The target is a 3-hydroxyacyl-CoA dehydrogenase, or one domain of it, from an unclassified Paraburkholderia: MTTRAVNVAVVGTDVIGAGWVTHFLAHGFAVTATDPSQGAASRLRNWIDDSWPVVERRGLADGASRDQLTFTPDVGSAVRNADFIQASGPERLDIKHALIVSIESVARAEAIIASS

The starting design is a 63-residue minibinder: MKYLHKNKKGETFPISEKLVLALFEFLDEKDVQSYIDESGGELPISENIKVTKIDENTYIVIQ

This is the structural model for those sequences.
Amino acid sequence: MTTRAVNVAVVGTDVIGAGWVTHFLAHGFAVTATDPSQGAASRLRNWIDDSWPVVERRGLADGASRDQLTFTPDVGSAVRNADFIQASGPERLDIKHALIVSIESVARAEAIIASS
Amino acid sequence: MKYLHKNKKGETFPISEKLVLALFEFLDEKDVQSYIDESGGELPISENIKVTKIDENTYIVIQ
């Protein structure tokens, strides 16, 4: 009962992250996505729009909607209340590690933090 | 079927079945059960987290 409103965060919305956002939206989740790159929000929405006919054809979960996507430039607000966090951070291991530490410092104890 | 999450501090929490099933679908749910049974109970789902079986009706996601 207390887990019916499941919040998903995706940190990093290049190709891998965009795939995760699309996957979770198609399964009826609210998703908060974040990426510091200029134009990231528009590129993410374009990627999703291009992919959406495929996921529609396979069948959407009840309540699935692209309107459940929220984009924010602020990583903290994206992860603060998330139940699941997918981090597809930069390739450099030192930068990726620092990102994971910052996510851990803000995320709830219950949150699953996945790194790719 | 029951799903748990153990965080890095060792604290255990229930997880939404909906969330876990969505993750299994990404990993081809049909193969997840066989893989865990054959591999001694662990399935890596990312670089840092694994899913393992605690008993016949319980799985746990471990960071």
């Amino acid at each position: 009962m207390t887990t019916r409103a499941v919040n998903v965060a995706v940190v990093g919305t290049d190709v891998i992250g965009a795939g995760w956002v699309t996957h979770f939206l198609a399964h009826g989740f609210a998703v908060t996505a974040t990426d510091p790159s200029q134009g990231a929000a528009s590129r993410l929405r374009n990627w999703i729009d291009d992919s959406w006919p495929v996921v529609e054809r396979r069948g959407l979960a009840d309540g699935a909607s692209r309107d459940q996507l929220t984009f924010t430039p602020d990583v903290g607000s994206a992860v603060r209340n998330a139940d699941f966090i997918q981090a597809s951070g930069p390739e450099r291991l030192d930068i990726k590690h620092a990102l994971i530490v910052s996510i851990e410092s803000v995320a709830r104890a219950e949150a699953i933090i996945a790194s790719s | 079927m029951k799903y748990l999450h153990k965080n890095k501090k060792g604290e255990t929490f229930p997880i939404s079945e909906k969330l876990v099933l969505a993750l299994f679908e990404f990993l081809d749910e049909k193969d997840v059960q066989s893989y865990i049974d054959e591999s001694g109970g662990e399935l890596p789902i990312s670089e840092n987290i694994k899913v393992t079986k605690i008993d016949e009706n319980t799985y746990i996601v471990i960071q």

The site has a largely aromatic patch, formed by target W20, H23, F24, H27, F29 and F84, with V6 alongside. Nearby, a target loop (A109 to A111) leads into a strand (I112 to S115), and both offer backbone hydrogen bonds. The binder sets its first helix against the patch, while its strands and loops meet the second region.

All structures and binding effects here are computed, not measured, and may be mistaken. Each round alters the template, meaning the best design so far, and is judged against it. Substitutions are always in the binder.

Q: Binder H5 hydrogen-bonds to the backbone of target E110 and touches I112, L23 rests on target W20 and F84, and I45 has no lasting contact. Suppose someone swaps in H5→F, L23→M and I45→L. Would that be an upgrade for binding?

A: Yes, a predicted upgrade, and all three enter the template. F5 gives up the hydrogen bond but lies across target E110, A111 and I112. M23 meets target F84 and I112, and binder A22 gains target F24. Broader nonpolar contact may explain the gain, though no single substitution can claim it.

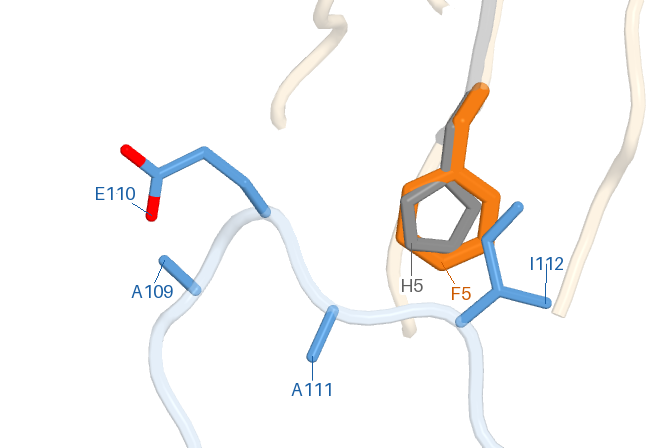
H5→F beside target A109 to I112, with the old side chain gray, the new one orange and target residues blue. Dashes in these pictures mark polar contacts in a single prediction; a bond that most other predictions lack is treated as absent in the text.

Q: Binder E11 grazes target A109, and Q63 hydrogen-bonds to the backbone of target I113. Could you tell me whether E11→R with Q63→W improves affinity?

A: No, predicted affinity drops sharply, and the template stays. The variant cannot be placed reliably on the target, so its contacts are unknown. A bulky tryptophan may fit poorly beside the target strand, but the charge reversal could also matter.

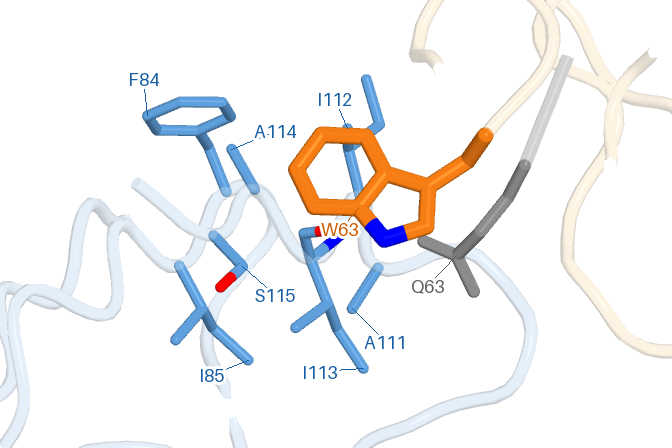
Q63→W, with the variant laid onto the earlier design's pose, near target F84, I85 and A111 to S115.

Q: Binder A22 nestles among target F24, H27 and F29, with a backbone hydrogen bond to target H23. E11 brushes target A109, and S46 brushes target A114 and S115. Do E11→D, A22→M and S46→A make the binder bind better?

A: No, it is expected to bind worse, so none is kept. M22 touches the same rings but loses the hydrogen bond, D11 has no lasting contact, and A46 stays marginal. Perhaps the longer side chain at 22 keeps the helix from seating closely.

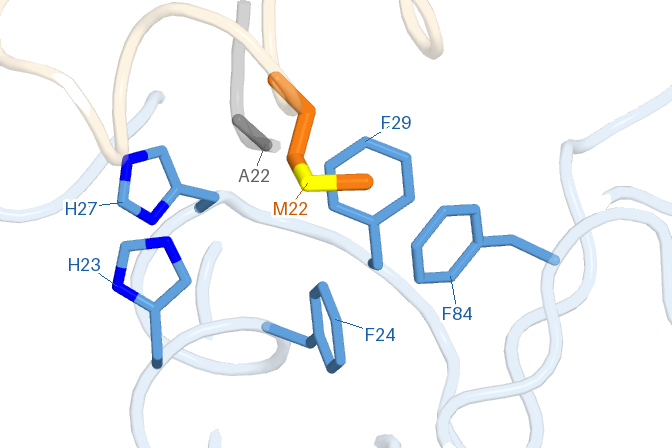
A22→M among target H23, F24, H27, F29 and F84.

Q: Binder F5 covers target E110 to I112, and L19 sits among target V6, F24, F29 and F84. E25 touches target H23 and H27, hydrogen-bonding to the latter. Does a variant with F5→Y, L19→F and E25→I bind more tightly than the template?

A: No, far less tightly by prediction, and it is dropped. No trustworthy bound arrangement emerges to show why. Crowding at the already enclosed position 19 is one possibility, alongside the added hydroxyl at 5 and the lost polar group at 25.

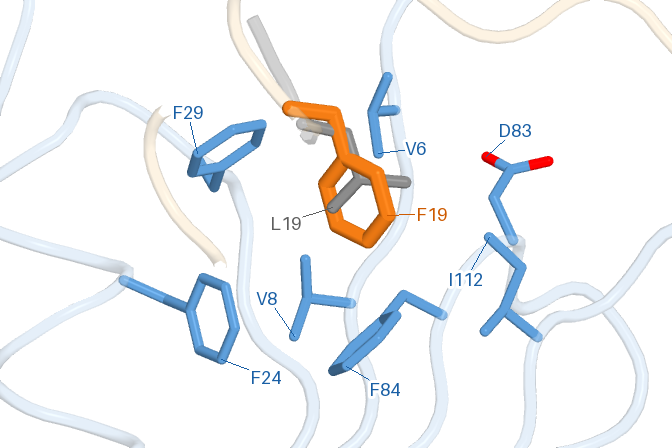
L19→F with target V6, V8, F24, F29, D83, F84 and I112.

Q: Binder F5 lies on target E110, A111 and I112, while N48 hydrogen-bonds to the backbone of target I113 and S115. Suppose we swap in F5→L and N48→S. Is that an upgrade?

A: No, a modelled downgrade, and the template is unchanged. L5 loses target A111, and S48 keeps only the bond to target I113. New contacts elsewhere, including binder L27 with target W20, do not compensate. Both smaller side chains seem to cover less of the target's loop and strand.

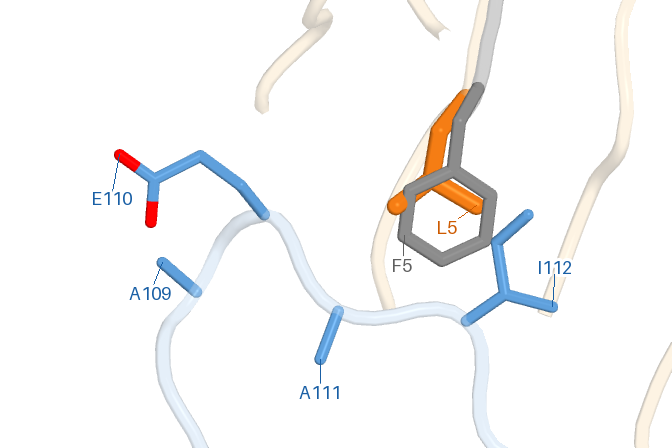
F5→L beside target A109, E110, A111 and I112.

Q: Binder I15 leans on target I112, E25 engages target H23 and H27, and I49 touches target A114. Would you tell me whether I15→V, E25→G and I49→V improve affinity?

A: No, computed affinity is about steady, and the template stays. V15 only skims target I112 and G25 loses contact, while V49 touches both target I112 and A114. Gains may offset losses, or the contacts of E25 may simply count for little.

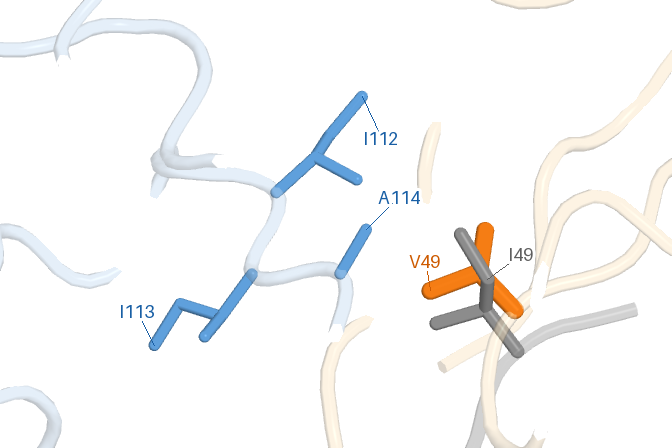
I49→V next to target I112, I113 and A114.

Q: Binder K18 lies against target F29. Does K18→R make it bind better?

A: No, predicted binding stays about the same, and lysine remains. R18 keeps the ring contact and adds a hydrogen bond to the backbone of target G28. Such a bond may gain little when it merely replaces one to water.

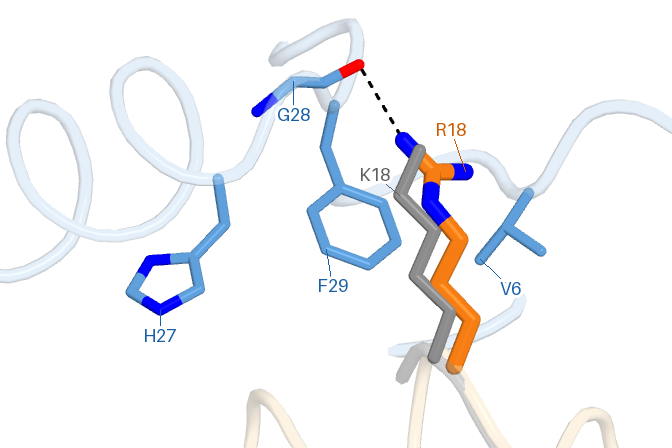
K18→R near target V6, H27, G28 and F29.

Q: Binder S16, in the loop before the first helix, just reaches target V6. Does the S16→P variant bind more tightly than the template?

A: No, about as tightly in the prediction, so it is not adopted. Proline makes fuller contact with target V6, but this small nonpolar addition appears to be worth little.

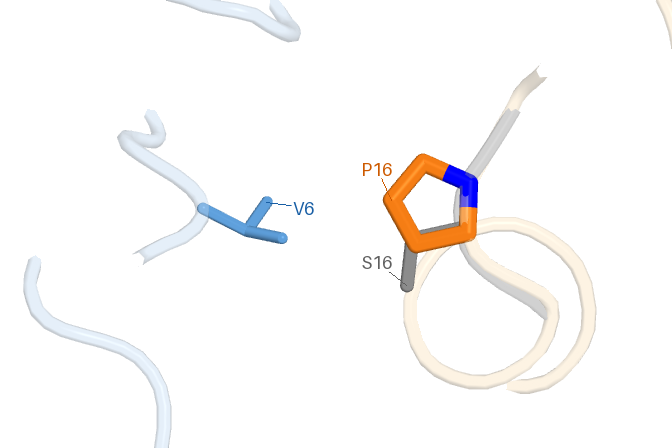
S16→P beside target V6.

Q: Binder F13, on the second strand, rests on target A109 and E110. Suppose someone puts in F13→R. Would binding get an upgrade?

A: No, a predicted downgrade, and F13 stays. Arginine hydrogen-bonds to the backbone of target E110 but gives up the ring's packing. Its neighbours suffer too: binder F5 loses target E110 and A111, and N7 loses its bond to the backbone of target A109. The ring probably helps seat this whole part of the binder.

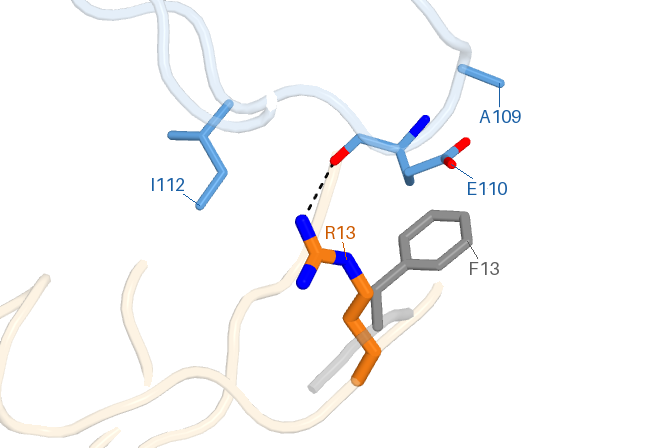
F13→R with target A109, E110 and I112.

Q: Binder S16 lightly touches target V6, and Y35, on the second helix, has no regular target partner. I'd be obliged to know whether S16→N with Y35→R improves affinity.

A: Yes, modelled affinity improves, and both are carried forward. N16 settles against target V6, while R35 stays off the target. Binder K18 gains a hydrogen bond to the backbone of target H27, L27 reaches target W20, and Q63 leans on target I113. A subtle reseating is plausible, and either substitution could cause it.

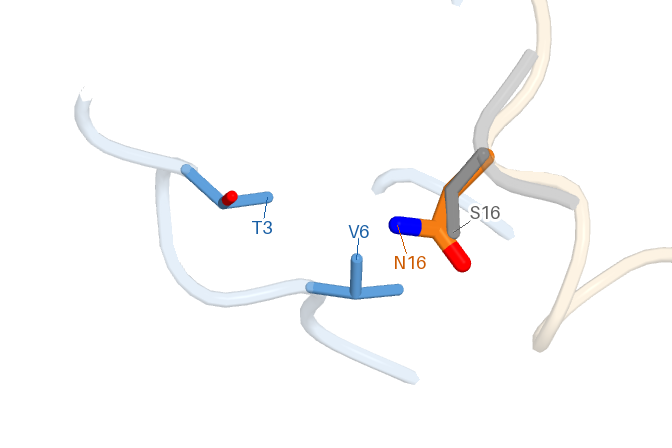
S16→N near target T3 and V6.

Q: Binder E11 skims target A109, and F26 lies on target G19, W20 and H23. Do E11→K and F26→Y make binding better?

A: No, it is predicted to be worse, and both are discarded. Y26 keeps the same partners, K11 makes no lasting contact, and binder L19 gains target D83. These contacts do not explain the decline.

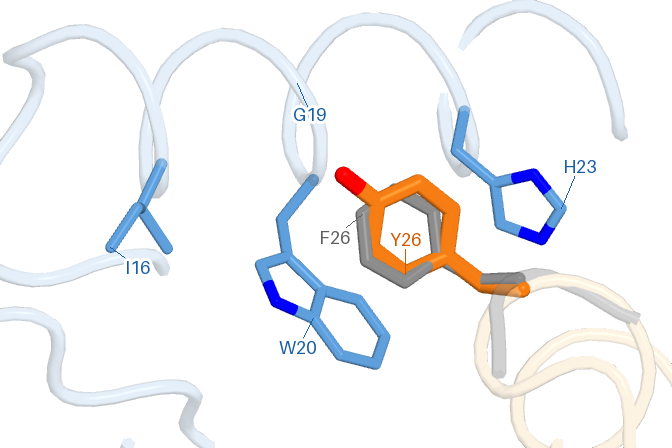
F26→Y against target I16, G19, W20 and H23.

Q: In the current template, binder M23 touches target W20 and F84. Does the M23→Q variant bind more tightly?

A: No, it is computed to bind far less tightly, and the template holds. Q23 touches target W20, F24 and F84 and even hydrogen-bonds to target Q86. However, binder L19 and A22 lose target F24, and E25 loses target H23. Burying a polar amide among aromatic rings likely costs more than the hydrogen bond repays.

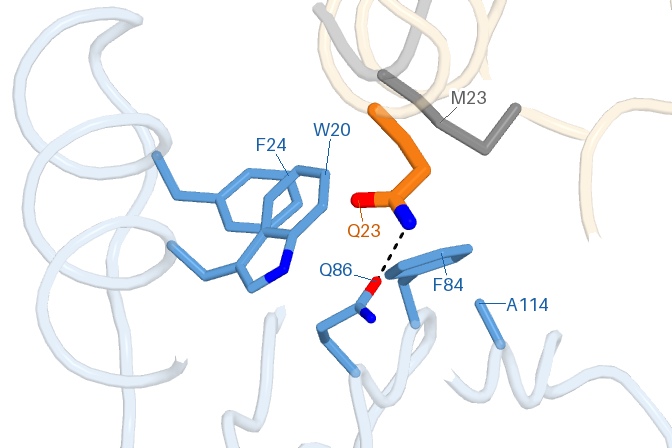
M23→Q among target W20, F24, F84, Q86 and A114.

Q: Binder F26 sets its ring against target G19, W20 and H23. Suppose we try F26→A. Would that be an upgrade?

A: No, an expected downgrade, so F26 is retained. Alanine makes no lasting contact, and binder L27 also loses target W20, although M23 gains target I112. The likely cost is reduced cover of the target helix.

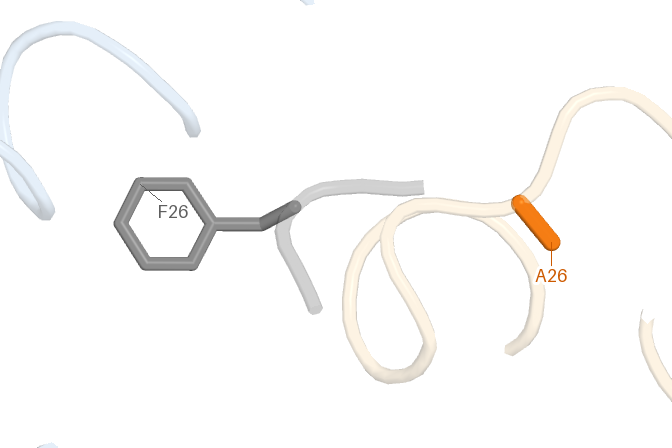
F26→A, with the old binder laid onto the new pose and no target residue close enough to draw.

Q: Binder V51, on the fourth strand, has no persistent contact with the target. Could you say whether V51→I improves affinity?

A: Yes, predicted affinity improves, and I51 joins the template. It also stays off the target, so the contacts offer no explanation. Its extra carbon might improve packing within the binder.

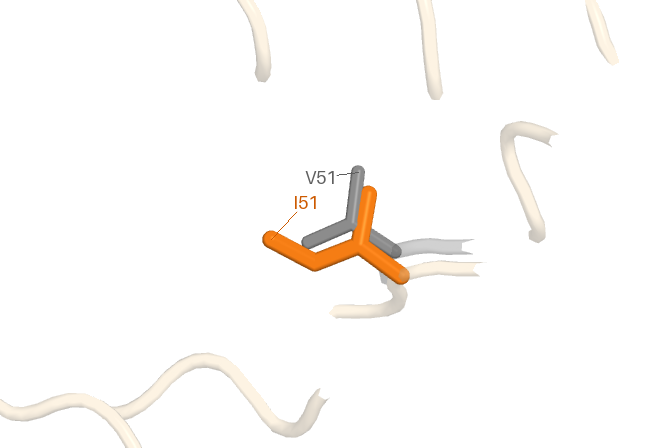
V51→I, with no target residue near enough to show.

Q: Binder E47 forms a salt bridge with target K96, hydrogen-bonds to target S115, including backbone to backbone, and touches S115 and S116. Binder T12 and D31 have no regular target partners. Do T12→I, D31→E and E47→S make it bind better?

A: No, modelled binding is worse, and the set is dropped. None of the new residues holds a contact. Binder K8, L19 and E25 also lose interactions, while M23 and I49 gain some. Losing the attachment at 47 is the likeliest cause, though it is not tested alone.

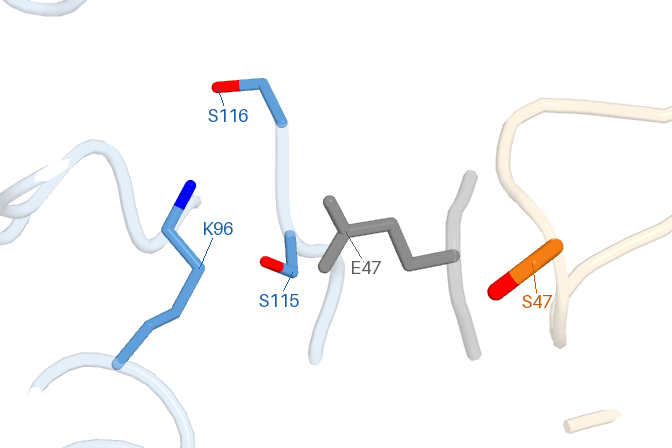
E47→S near target K96, S115 and S116.

Q: Binder T12 is off the target, N16 touches target V6, and M23 meets target W20 and F84. Does a variant with T12→I, N16→P and M23→A bind more tightly than the template?

A: Yes, more tightly by prediction, and it becomes the template. I12 stays off the target and P16 only grazes target V6. A23 touches target F24 and F84, the binder's own F24 reaches target F84, and I49 gains target A114, while binder K8, L19 and E25 shed some packing. A small residue at 23 may let the helix settle differently on the patch, but the three substitutions share the result.

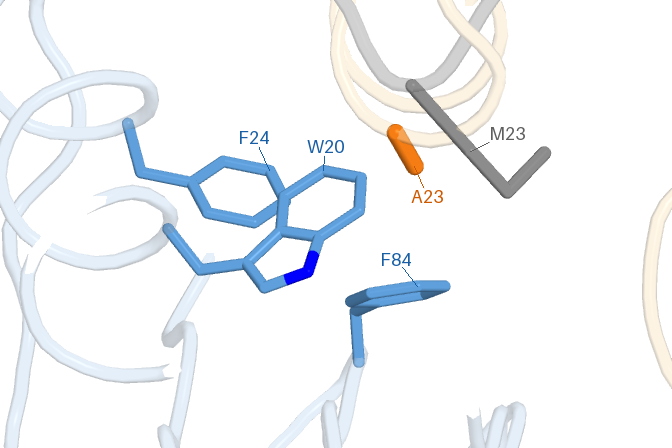
M23→A facing target W20, F24 and F84.

Q: Binder P16 makes glancing contact with target V6. Suppose someone swaps in P16→S. Is that an upgrade?

A: No, the prediction is more of a wash, and proline stays. Serine touches target V6 just as lightly. As in the earlier round comparing them, the two residues seem interchangeable here.

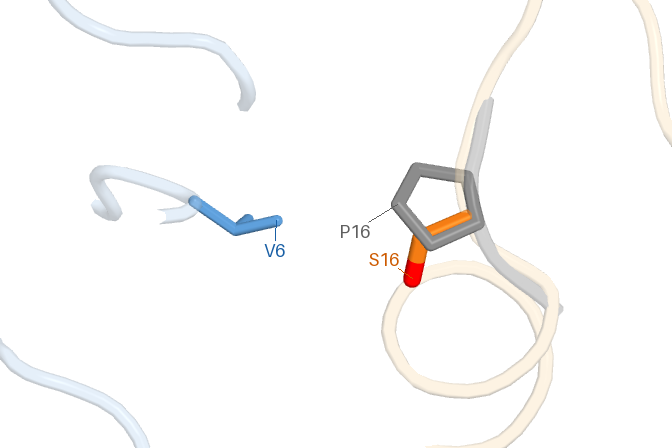
P16→S beside target V6.

Q: Binder F13 lies on target A109 and E110, and E25 now rests on target W20. Please tell me, does F13→R with E25→I improve affinity?

A: No, computed affinity drops steeply, and neither is kept. R13 touches target E110 and bonds to its backbone but loses A109, while I25 shifts to target H23. Binder F5 loses target E110, A22 loses target F24, and S46 loses its bond to target S115, though N48 gains one to target I113. F13→R is unfavourable alone in an earlier round, so it probably contributes, and E25→I may add to the damage.

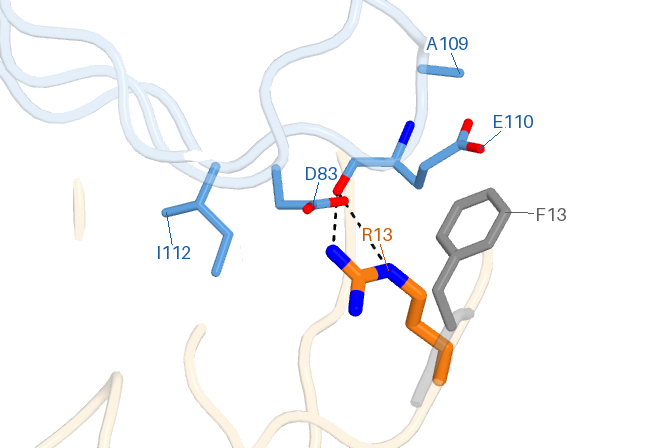
F13→R near target D83, A109, E110 and I112.

Q: Binder E11 brushes target A109. A22 touches target F24, H27 and F29 and has a backbone hydrogen bond to target H23, while A23 meets target F24 and F84. Do E11→Y, A22→T and A23→V make binding better?

A: No, predicted binding is far worse, and the template stands. Y11 remains marginal, V23 keeps the same partners, and T22 adds packing on target H23. Farther away, binder F5 loses target E110 and A111, and F13 trades target A109 for I112. Threonine and valine branch close to the backbone and suit helices less well than alanine, so they may shift the binder, although the tyrosine cannot be excluded.

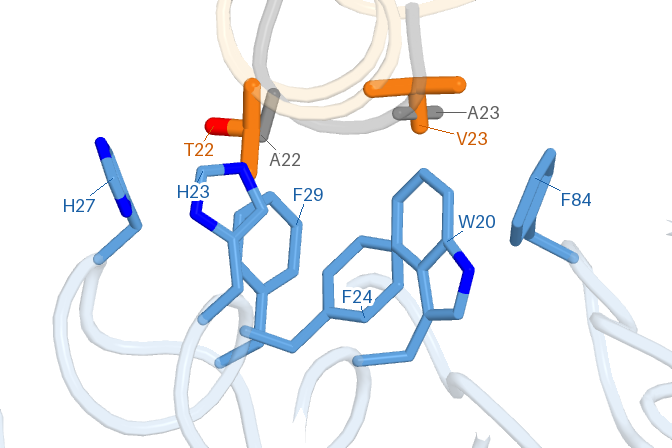
A22→T and A23→V among target W20, H23, F24, H27, F29 and F84.

The best design overall carries H5→F, T12→I, S16→P, L23→A, Y35→R, I45→L and V51→I. Its interface is modelled with confidence, and it is predicted to bind far better than the start: MKYLFKNKKGEIFPIPEKLVLAAFEFLDEKDVQSRIDESGGELPLSENIKITKIDENTYIVIQ

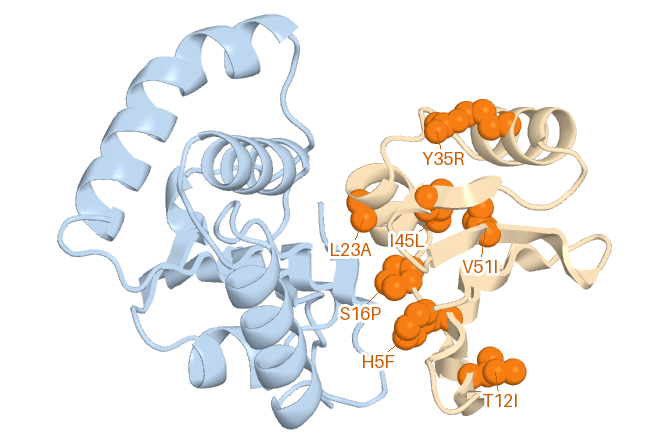
The whole final complex, with the target pale blue, the binder pale orange and side chains that differ from the start as orange spheres.

Against the target's aromatic patch, the predictions favour a nonpolar helix face with leucine at binder position 19 and alanine at 22 and 23. Methionine is also accommodated at 23, but polar glutamine is strongly disfavoured. Variants with a larger residue at 19 or 22, or valine at 23, fare poorly, always in company with other substitutions. Phenylalanine beats alanine at 26, although it is not among the final design's steady contacts.

Against target A109 to I112, the predictions favour phenylalanine at binder positions 5 and 13, accompanied by nonpolar I15 and a hydrogen bond from N7. Along the target strand, they favour keeping the hydrogen-bonding binder residues S46, E47 and Q63, on evidence from combined substitutions, with a nonpolar residue at 49. Binder positions 16 and 18 tolerate some variation, and isoleucine is preferred to valine at 51, away from the interface. Above all, they argue against trading nonpolar packing for a new hydrogen bond, as arginine at 13 and glutamine at 23 do.